Substitutions in a nanobody designed against arsenate reductase

The target is bacterial arsenate reductase: MVTVYEKRTCTTCRQLSALLAERGVDAERVEYHVEGLREDELRELLRKAGLRPSQALRMREDGAGELAAAGDEEAIVAAMVARPELLQRPIVVNGDRAVLARPVERVLEIL

The starting nanobody, numbered sequentially along its chain, is: QVQLVESGGGLVQPGRSLRLSCAASGYPFEFYIHAWYRQAPGKQRELVASIDPRGSPFYADSVKGRFTISRDNGKNTVYLQMNSLKPEDTAVYYCNVDDDDYWGQGTQVTVSS

Backbone model:
């Protein structure tokens, strides 16, 4: 069973759901944009995925471009905790491994 | 204004190589995931390869070991090195920026005897 950090209305998240179902993989779903993210949870997620905060920004969100350009990774962590939608999705966790599933097929790397 | 311009396509014999380029402008290139897709006549567009901001690549099974995706953040360019080309690689190849759903115009690759 994997954990999926997602927004259910996101097209990529729906495509990932379809792929996991096709492969018979059970998933716990976390709607982090509603439930929020603790800072320690966010840091652990990014560590497992091997991503710096700037590499996990959802660039379509207002202010994301400015955050990226400023080059302050700690400021990006604080911004993501305050505005969880700044974190790009879906992120899939399987034990000690995680991946930003863009494209969704990248999930296969950690199954 | 986001622009993606593919180049490097052509007609080649099986077993030969081609290198595709995607010159990008109008956005902070280094923070985005980039991909190559292809579409053969009568078929749906399919993922070929992607590369994330870390430089970490992902490949479709059909091209793994033959194709290499790379990026040069200094030149805002994504490359696809295609080795050991087969007739089934014949398609229009498109460059894509994942998060903004932008596509280039496409470049034709034809692999034929």
């Amino acid at each position: 069973m994997v954990t999926v950090y997602e927004k259910r209305t996101c097209t990529t998240c729906r495509q990932l759901s379809a792929l996991l179902a096709e492969r018979g993989v059970d998933a716990e779903r976390v709607e982090y944009h509603v439930e929020g993210l603790r800072e320690d949870e966010l840091r652990e997620l990014l560590r497992k995925a091997g991503l710096r905060p700037s590499q996990a920004l959802r660039m379509r969100e207002d202010g994301a471009g400015e955050l990226a350009a400023a080059g302050d990774e700690e400021a990006i962590v604080a911004a993501m905790v305050a505005r969880p939608e700044l974190l790009q999705r879906p992120i899939v966790v399987n034990g000690d491994r995680a991946v930003l599933a863009r494209p969704v097929e990248r999930v296969l790397e950690i199954l | 204004q986001v622009q993606l311009v593919e180049s490097g396509g052509g007609l080649v014999q099986p077993g030969r190589s081609l290198r595709l380029s995607c010159a990008a402008s109008g956005y902070p290139f280094e923070f985005y995931i980039h991909a190559w897709y292809r579409q053969a006549p009568g078929k749906q567009r399919e993922l070929v390869a992607s590369i994330d901001p870390r430089g970490s690549p992902f490949y479709a099974d059909s091209v793994k070991g033959r194709f290499t995706i790379s990026r040069d953040n200094g030149k805002n360019t994504v490359y696809l090195q295609m080795n050991s080309l087969k007739p089934e690689d014949t398609a229009v190849y498109y460059c894509n920026v994942d998060d903004d759903d932008y596509w280039g115009q496409g470049t034709q690759v034809t692999v034929s005897s």

All structures and outcomes here are computed, with each predicted complex judged at its interface, and none is measured.

What does P28F/R54A do? Binder P28 in CDR1 grazes target M59, while R54 in CDR2 hydrogen bonds to the target backbone at A49 and G50, rests against L51 and Q55, and lies near R106. The pair is predicted to be beneficial and becomes the baseline. F28 covers target M59, G65 and A69, whereas A54 makes little contact. Added nonpolar burial or relief of repulsion between the arginines could explain the gain.

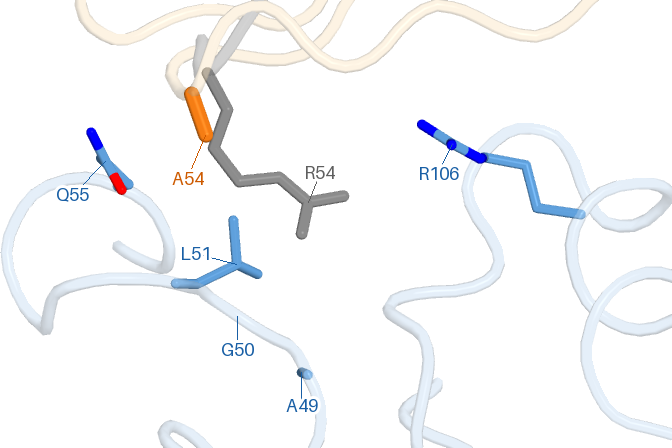
R54A is shown near target A49, G50, L51, Q55 and R106, with the old side chain gray, the new one orange and target residues blue. The close-ups each come from a single predicted structure, whose polar contacts are dashed; the text follows the consensus of the predictions, so the two can differ.

How does Y32M/A54N/P57D compare? Binder Y32 leans on target M59, A54 skims G50, L51 and Q55, and the P57 backbone hydrogen bonds to R106. This design ranks far lower, and the model cannot place it reliably. Losing an aromatic ring or loosening CDR2 might matter, but the substitutions cannot be separated.

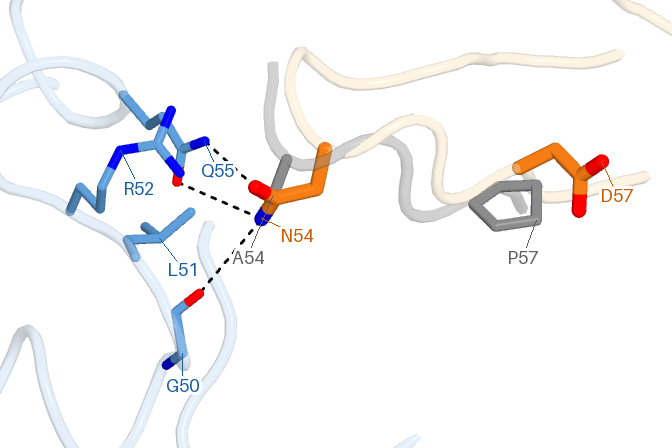
A54N and P57D are shown with target G50, L51, R52 and Q55.

What about F31T alone? The binder's CDR1 phenylalanine sits against target S54, M59 and A68. The substitution is predicted to be strongly deleterious, leaving no dependable binding mode. A small, polar threonine probably cannot cover the patch that the ring spans.

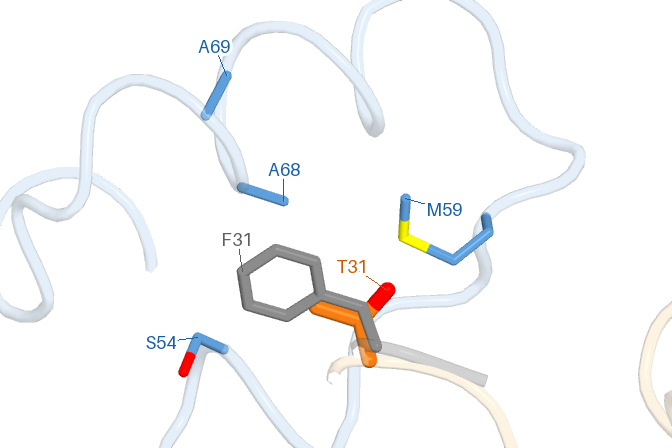
F31T is shown with target S54, M59, A68 and A69.

What follows from adding hydroxyls with F31Y/F58Y? Binder F31 occupies that same patch, and F58 in CDR2 lies along target E105, R106 and E109. The design underperforms the baseline in silico. Both rings keep their partners and Y31 hydrogen bonds to the target A68 backbone, but binder D99 loses its salt bridge to R102. The hydroxyls may cost more to strip of water than they return.

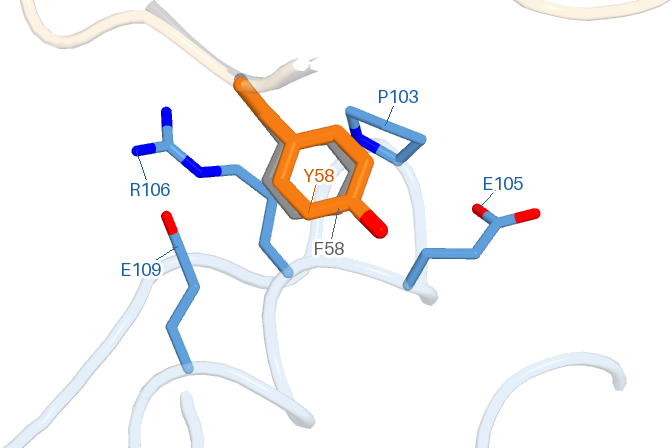
F58Y is shown with target P103, E105, R106 and E109.

How does S50Y/P53Y/D100S fare? In CDR2, binder S50 meets target P103 and P53 meets Q55, while D100 in CDR3 forms a salt bridge with R60. The design is much less likely to bind, by the model, and its placement is uncertain. The tyrosines may crowd the interface, and serine cannot replace the charge pair.

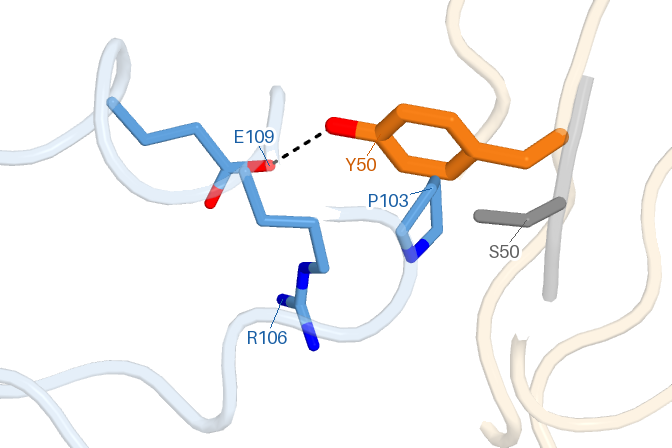
S50Y is shown with target P103, R106 and E109.

What is the effect of I33T/D99S? Binder I33 in CDR1 rests on target R102, and D99 in CDR3 pairs with R58 and R102, hydrogen bonds to Q88 and engages R60 through its backbone. The change is expected to hurt. T33 only brushes R102 and P103, and S99 keeps just the backbone bond. Lost packing and lost charge complementarity are both plausible causes.

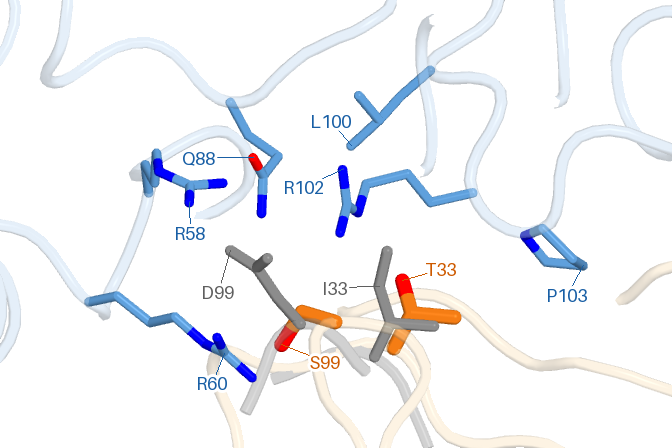
D99S and I33T are shown with target R58, R60, Q88, L100, R102 and P103.

Where does F28P/F31Y/A54R rank? Binder F28 covers target M59, G65 and A69, F31 contacts S54, M59 and A68, and A54 has little to touch. It ranks lower than the baseline. P28 gives up most of that coverage, R54 regains its backbone bonds but again approaches target R106, and Y31 bonds to A68 while leaving S54. Undoing the first design's substitutions probably contributes, though tyrosine may too.

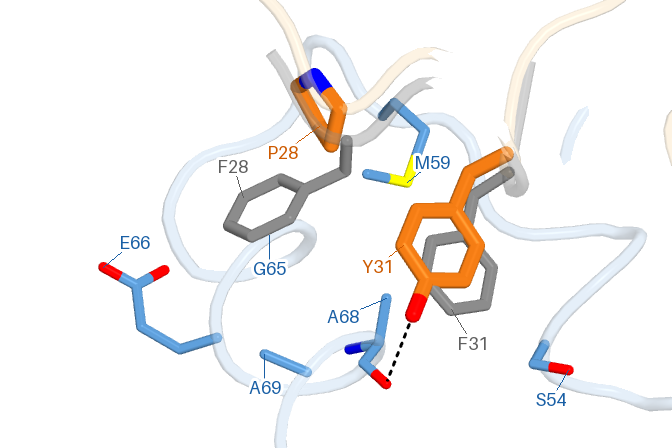
F31Y and F28P are shown with target S54, M59, G65, E66, A68 and A69.

What happens with S56W? Binder S56 in CDR2 hydrogen bonds to target R106 through both backbone and side chain. Tryptophan is expected to hurt badly. Only the backbone bond survives, and binder D52 and P57 also lose their links to R106. The bulky ring seems to disrupt a polar network that the small hydroxyl supports.

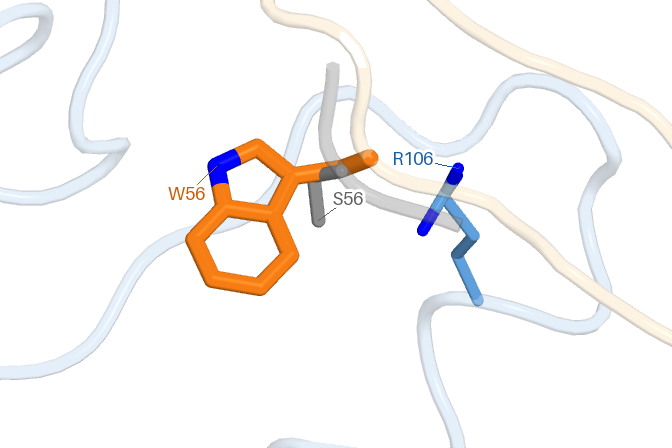
S56W is shown with target R106.

How does F28L/D52V/F58L perform? Binder F28 lies over target M59, G65 and A69, D52 in CDR2 pairs with R106, and F58 runs along E105, R106 and E109. It underperforms by a wide margin in silico, with no trustworthy complex. Valine may suit the polar surroundings of R106 poorly, or leucine may cover too little in place of F58.

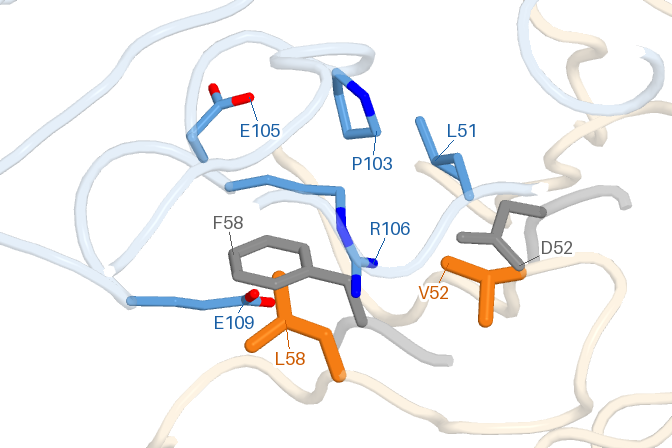
F58L and D52V are shown with target L51, P103, E105, R106 and E109.

What does the model make of F31L/P57Q? Binder F31 presses against target S54, M59 and A68, and the P57 backbone bonds to R106. The pair ranks far lower and cannot be positioned with confidence. Leucine lacks the ring's broad face and glutamine lacks proline's rigidity, so either or both could be responsible.

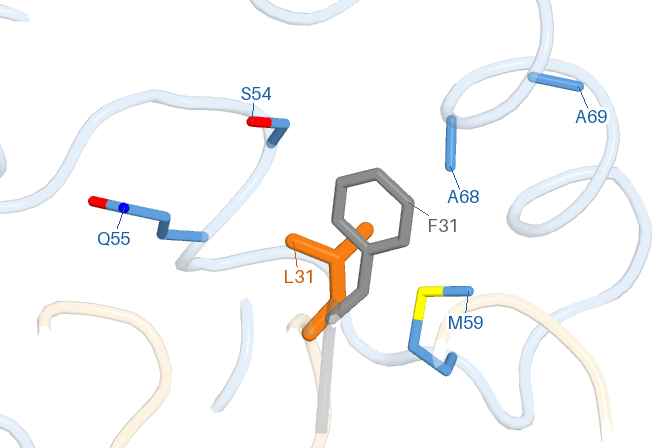
F31L is shown with target S54, Q55, M59, A68 and A69.

What comes of D52R/S56T? Both binder residues engage target R106, D52 by a salt bridge and S56 by hydrogen bonds. The combination is predicted to be highly deleterious, and no reliable arrangement emerges. A long, positive side chain facing R106 is a likely liability, although threonine's extra methyl may also interfere.

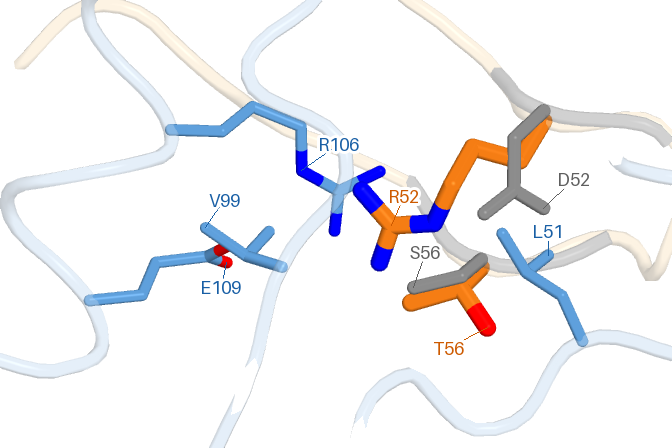
D52R and S56T are laid onto the earlier design's pose near target L51, V99, R106 and E109.

And F58N by itself? The binder's ring lies against the target helix bearing E105, R106 and E109. Asparagine makes binding far less likely, by the model, which finds no convincing placement. These charged target residues have nonpolar stems, which a broad ring probably covers much better than a short amide.

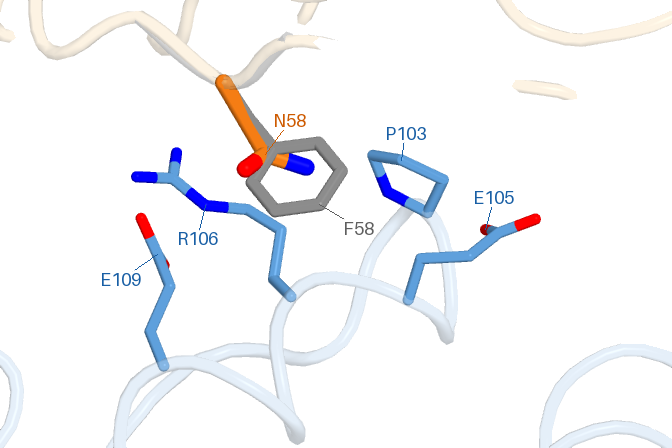
F58N is laid onto the earlier design's pose near target P103, E105, R106 and E109.

How does F31L/S56R/D98E stand? Binder F31 touches target S54, M59 and A68, S56 bonds to R106, and D98 in CDR3 forms a salt bridge with R102. The design ranks lower. L31 shifts to target S54 and Q55, R56 trades its side-chain bond to R106 for one to the A49 backbone, and E98 hardly reaches R102. Binder D52 and P57 also lose their polar links to R106, so the cost may be spread across all three loops.

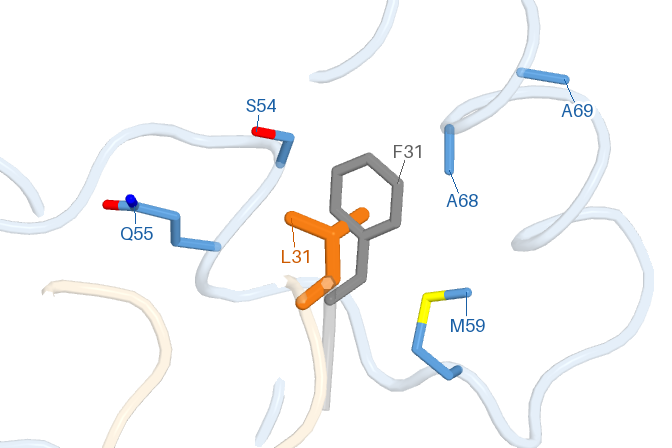
F31L is shown with target S54, Q55, M59, A68 and A69.

What about P53A/A54E/D100W? Binder P53 rests on target Q55, A54 lightly meets G50, L51 and Q55, and D100 pairs with R60. The set is expected to hurt greatly, and the predicted complex is unreliable. As with D100S, removing the acid is a suspect, but both designs also replace P53.

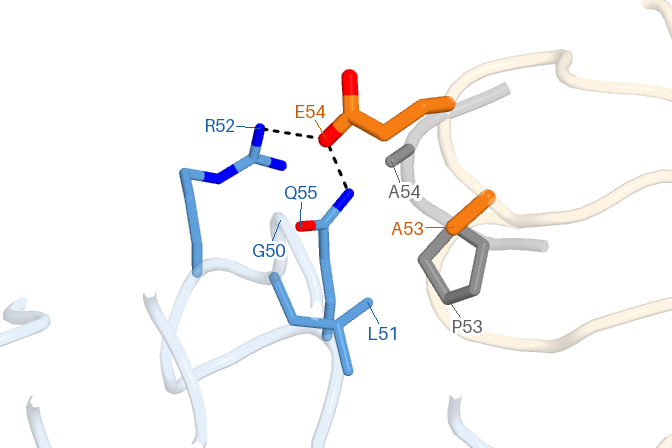
A54E and P53A are shown with target G50, L51, R52 and Q55.

What does D52N do alone? The binder's aspartate forms a salt bridge with target R106, and asparagine has a similar shape without the charge. It outperforms the baseline in silico and is carried forward. N52 makes only faint contact with target L51 and R106, so the contacts do not explain the gain. A neutral amide may simply be easier to bury.

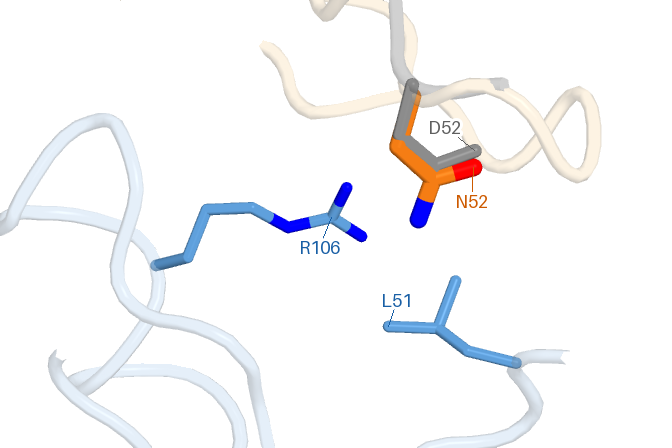
D52N is shown with target L51 and R106.

How does F28H/P53S/D99Y compare? In this baseline, binder F28 contacts target M59 and G65, P53 contacts Q55, and D99 pairs with R58, R60 and R102 and bonds to Q88. The design is predicted to be deleterious. H28 keeps only M59, S53 adds a hydrogen bond to the Q55 backbone, and Y99 merely leans on R60. Removing an acid from among the target's arginines is a likely cost, as with D99S.

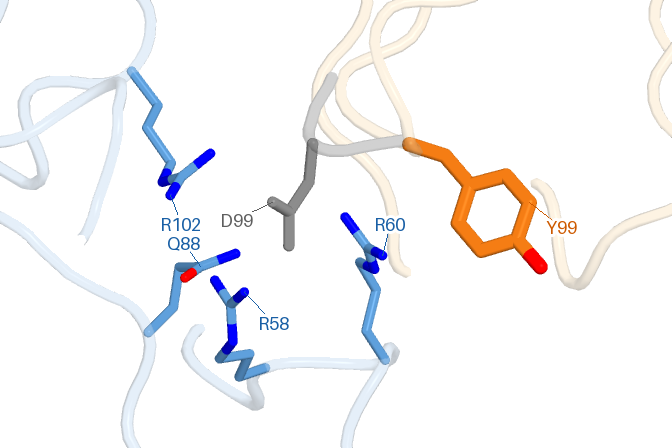
D99Y is shown with target R58, R60, Q88 and R102.

What is the result of F28L/S50N/D98Y? Binder F28 lies on target M59 and G65, S50 touches P103, and D98 pairs with R102. The design ranks higher and becomes the baseline. L28 retains G65, N50 hydrogen bonds to the R102 backbone, and Y98 lies against R102 and P103, which binder F58 now reaches too. A closer fit around this target loop may outweigh the lost charge pairing, though no substitution can be credited alone.

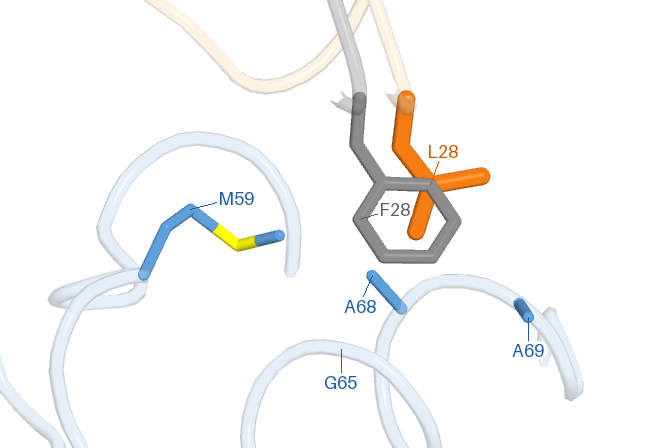
F28L is shown with target M59, G65, A68 and A69.

What happens with N50R? The binder's asparagine hydrogen bonds to the target R102 backbone. Arginine underperforms severely in silico and leaves the binding mode unresolved. The site probably has little room, which would also fit the S50Y design, and a positive charge near target R102 and R106 may add repulsion.

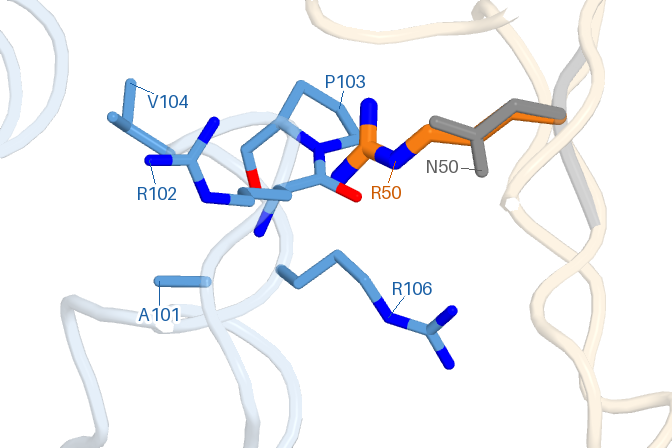
N50R is laid onto the earlier design's pose near target A101, R102, P103, V104 and R106.

How does F31Y/N52R fare? Binder F31 sits on target S54, M59 and A68, while N52 just grazes L51 and R106. The pair is predicted to be strongly deleterious, with no dependable placement. Earlier Y31 designs keep a defined interface and neither R52 design does, which makes arginine beside target R106 the likelier cause.

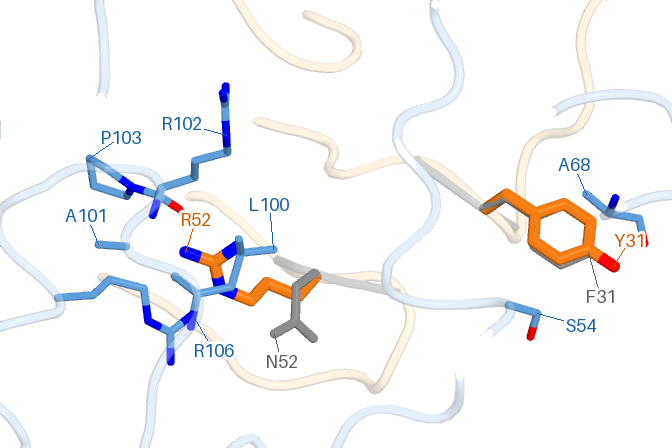
F31Y and N52R are laid onto the earlier design's pose near target S54, A68, L100, A101, R102, P103 and R106.

The best design overall carries P28L/S50N/D52N/R54A/D98Y relative to the start, ranks far higher than it, and has a confidently predicted interface: QVQLVESGGGLVQPGRSLRLSCAASGYLFEFYIHAWYRQAPGKQRELVANINPAGSPFYADSVKGRFTISRDNGKNTVYLQMNSLKPEDTAVYYCNVYDDDYWGQGTQVTVSS

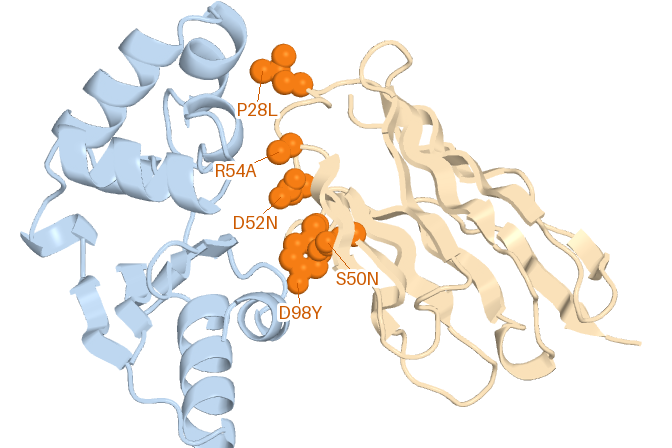
The whole final complex is shown with the target pale blue, the binder pale orange and the side chains that differ from the start as orange spheres.

The predictions favor phenylalanine at binder position 31, over target S54, M59 and A68, and at position 58, along P103, E105 and R106. Small polar replacements at either are predicted to be very costly. Beside target R106, they favor a small hydrogen-bonding serine at 56 and a neutral asparagine at 52.

With less certainty, because these positions change in groups, they favor nonpolar residues at binder 28 and 33, tyrosine at 32 and 98, a compact amide at 50 to meet the target R102 backbone, alanine at 54, prolines at 53 and 57, and acids at 99 and 100 facing target R102 and R60. They disfavor bulk at binder 50 and 56 and arginine in CDR2 near the target's own arginines. Even on this arginine-rich surface, the model does not reward every salt bridge, and shape appears to matter alongside charge.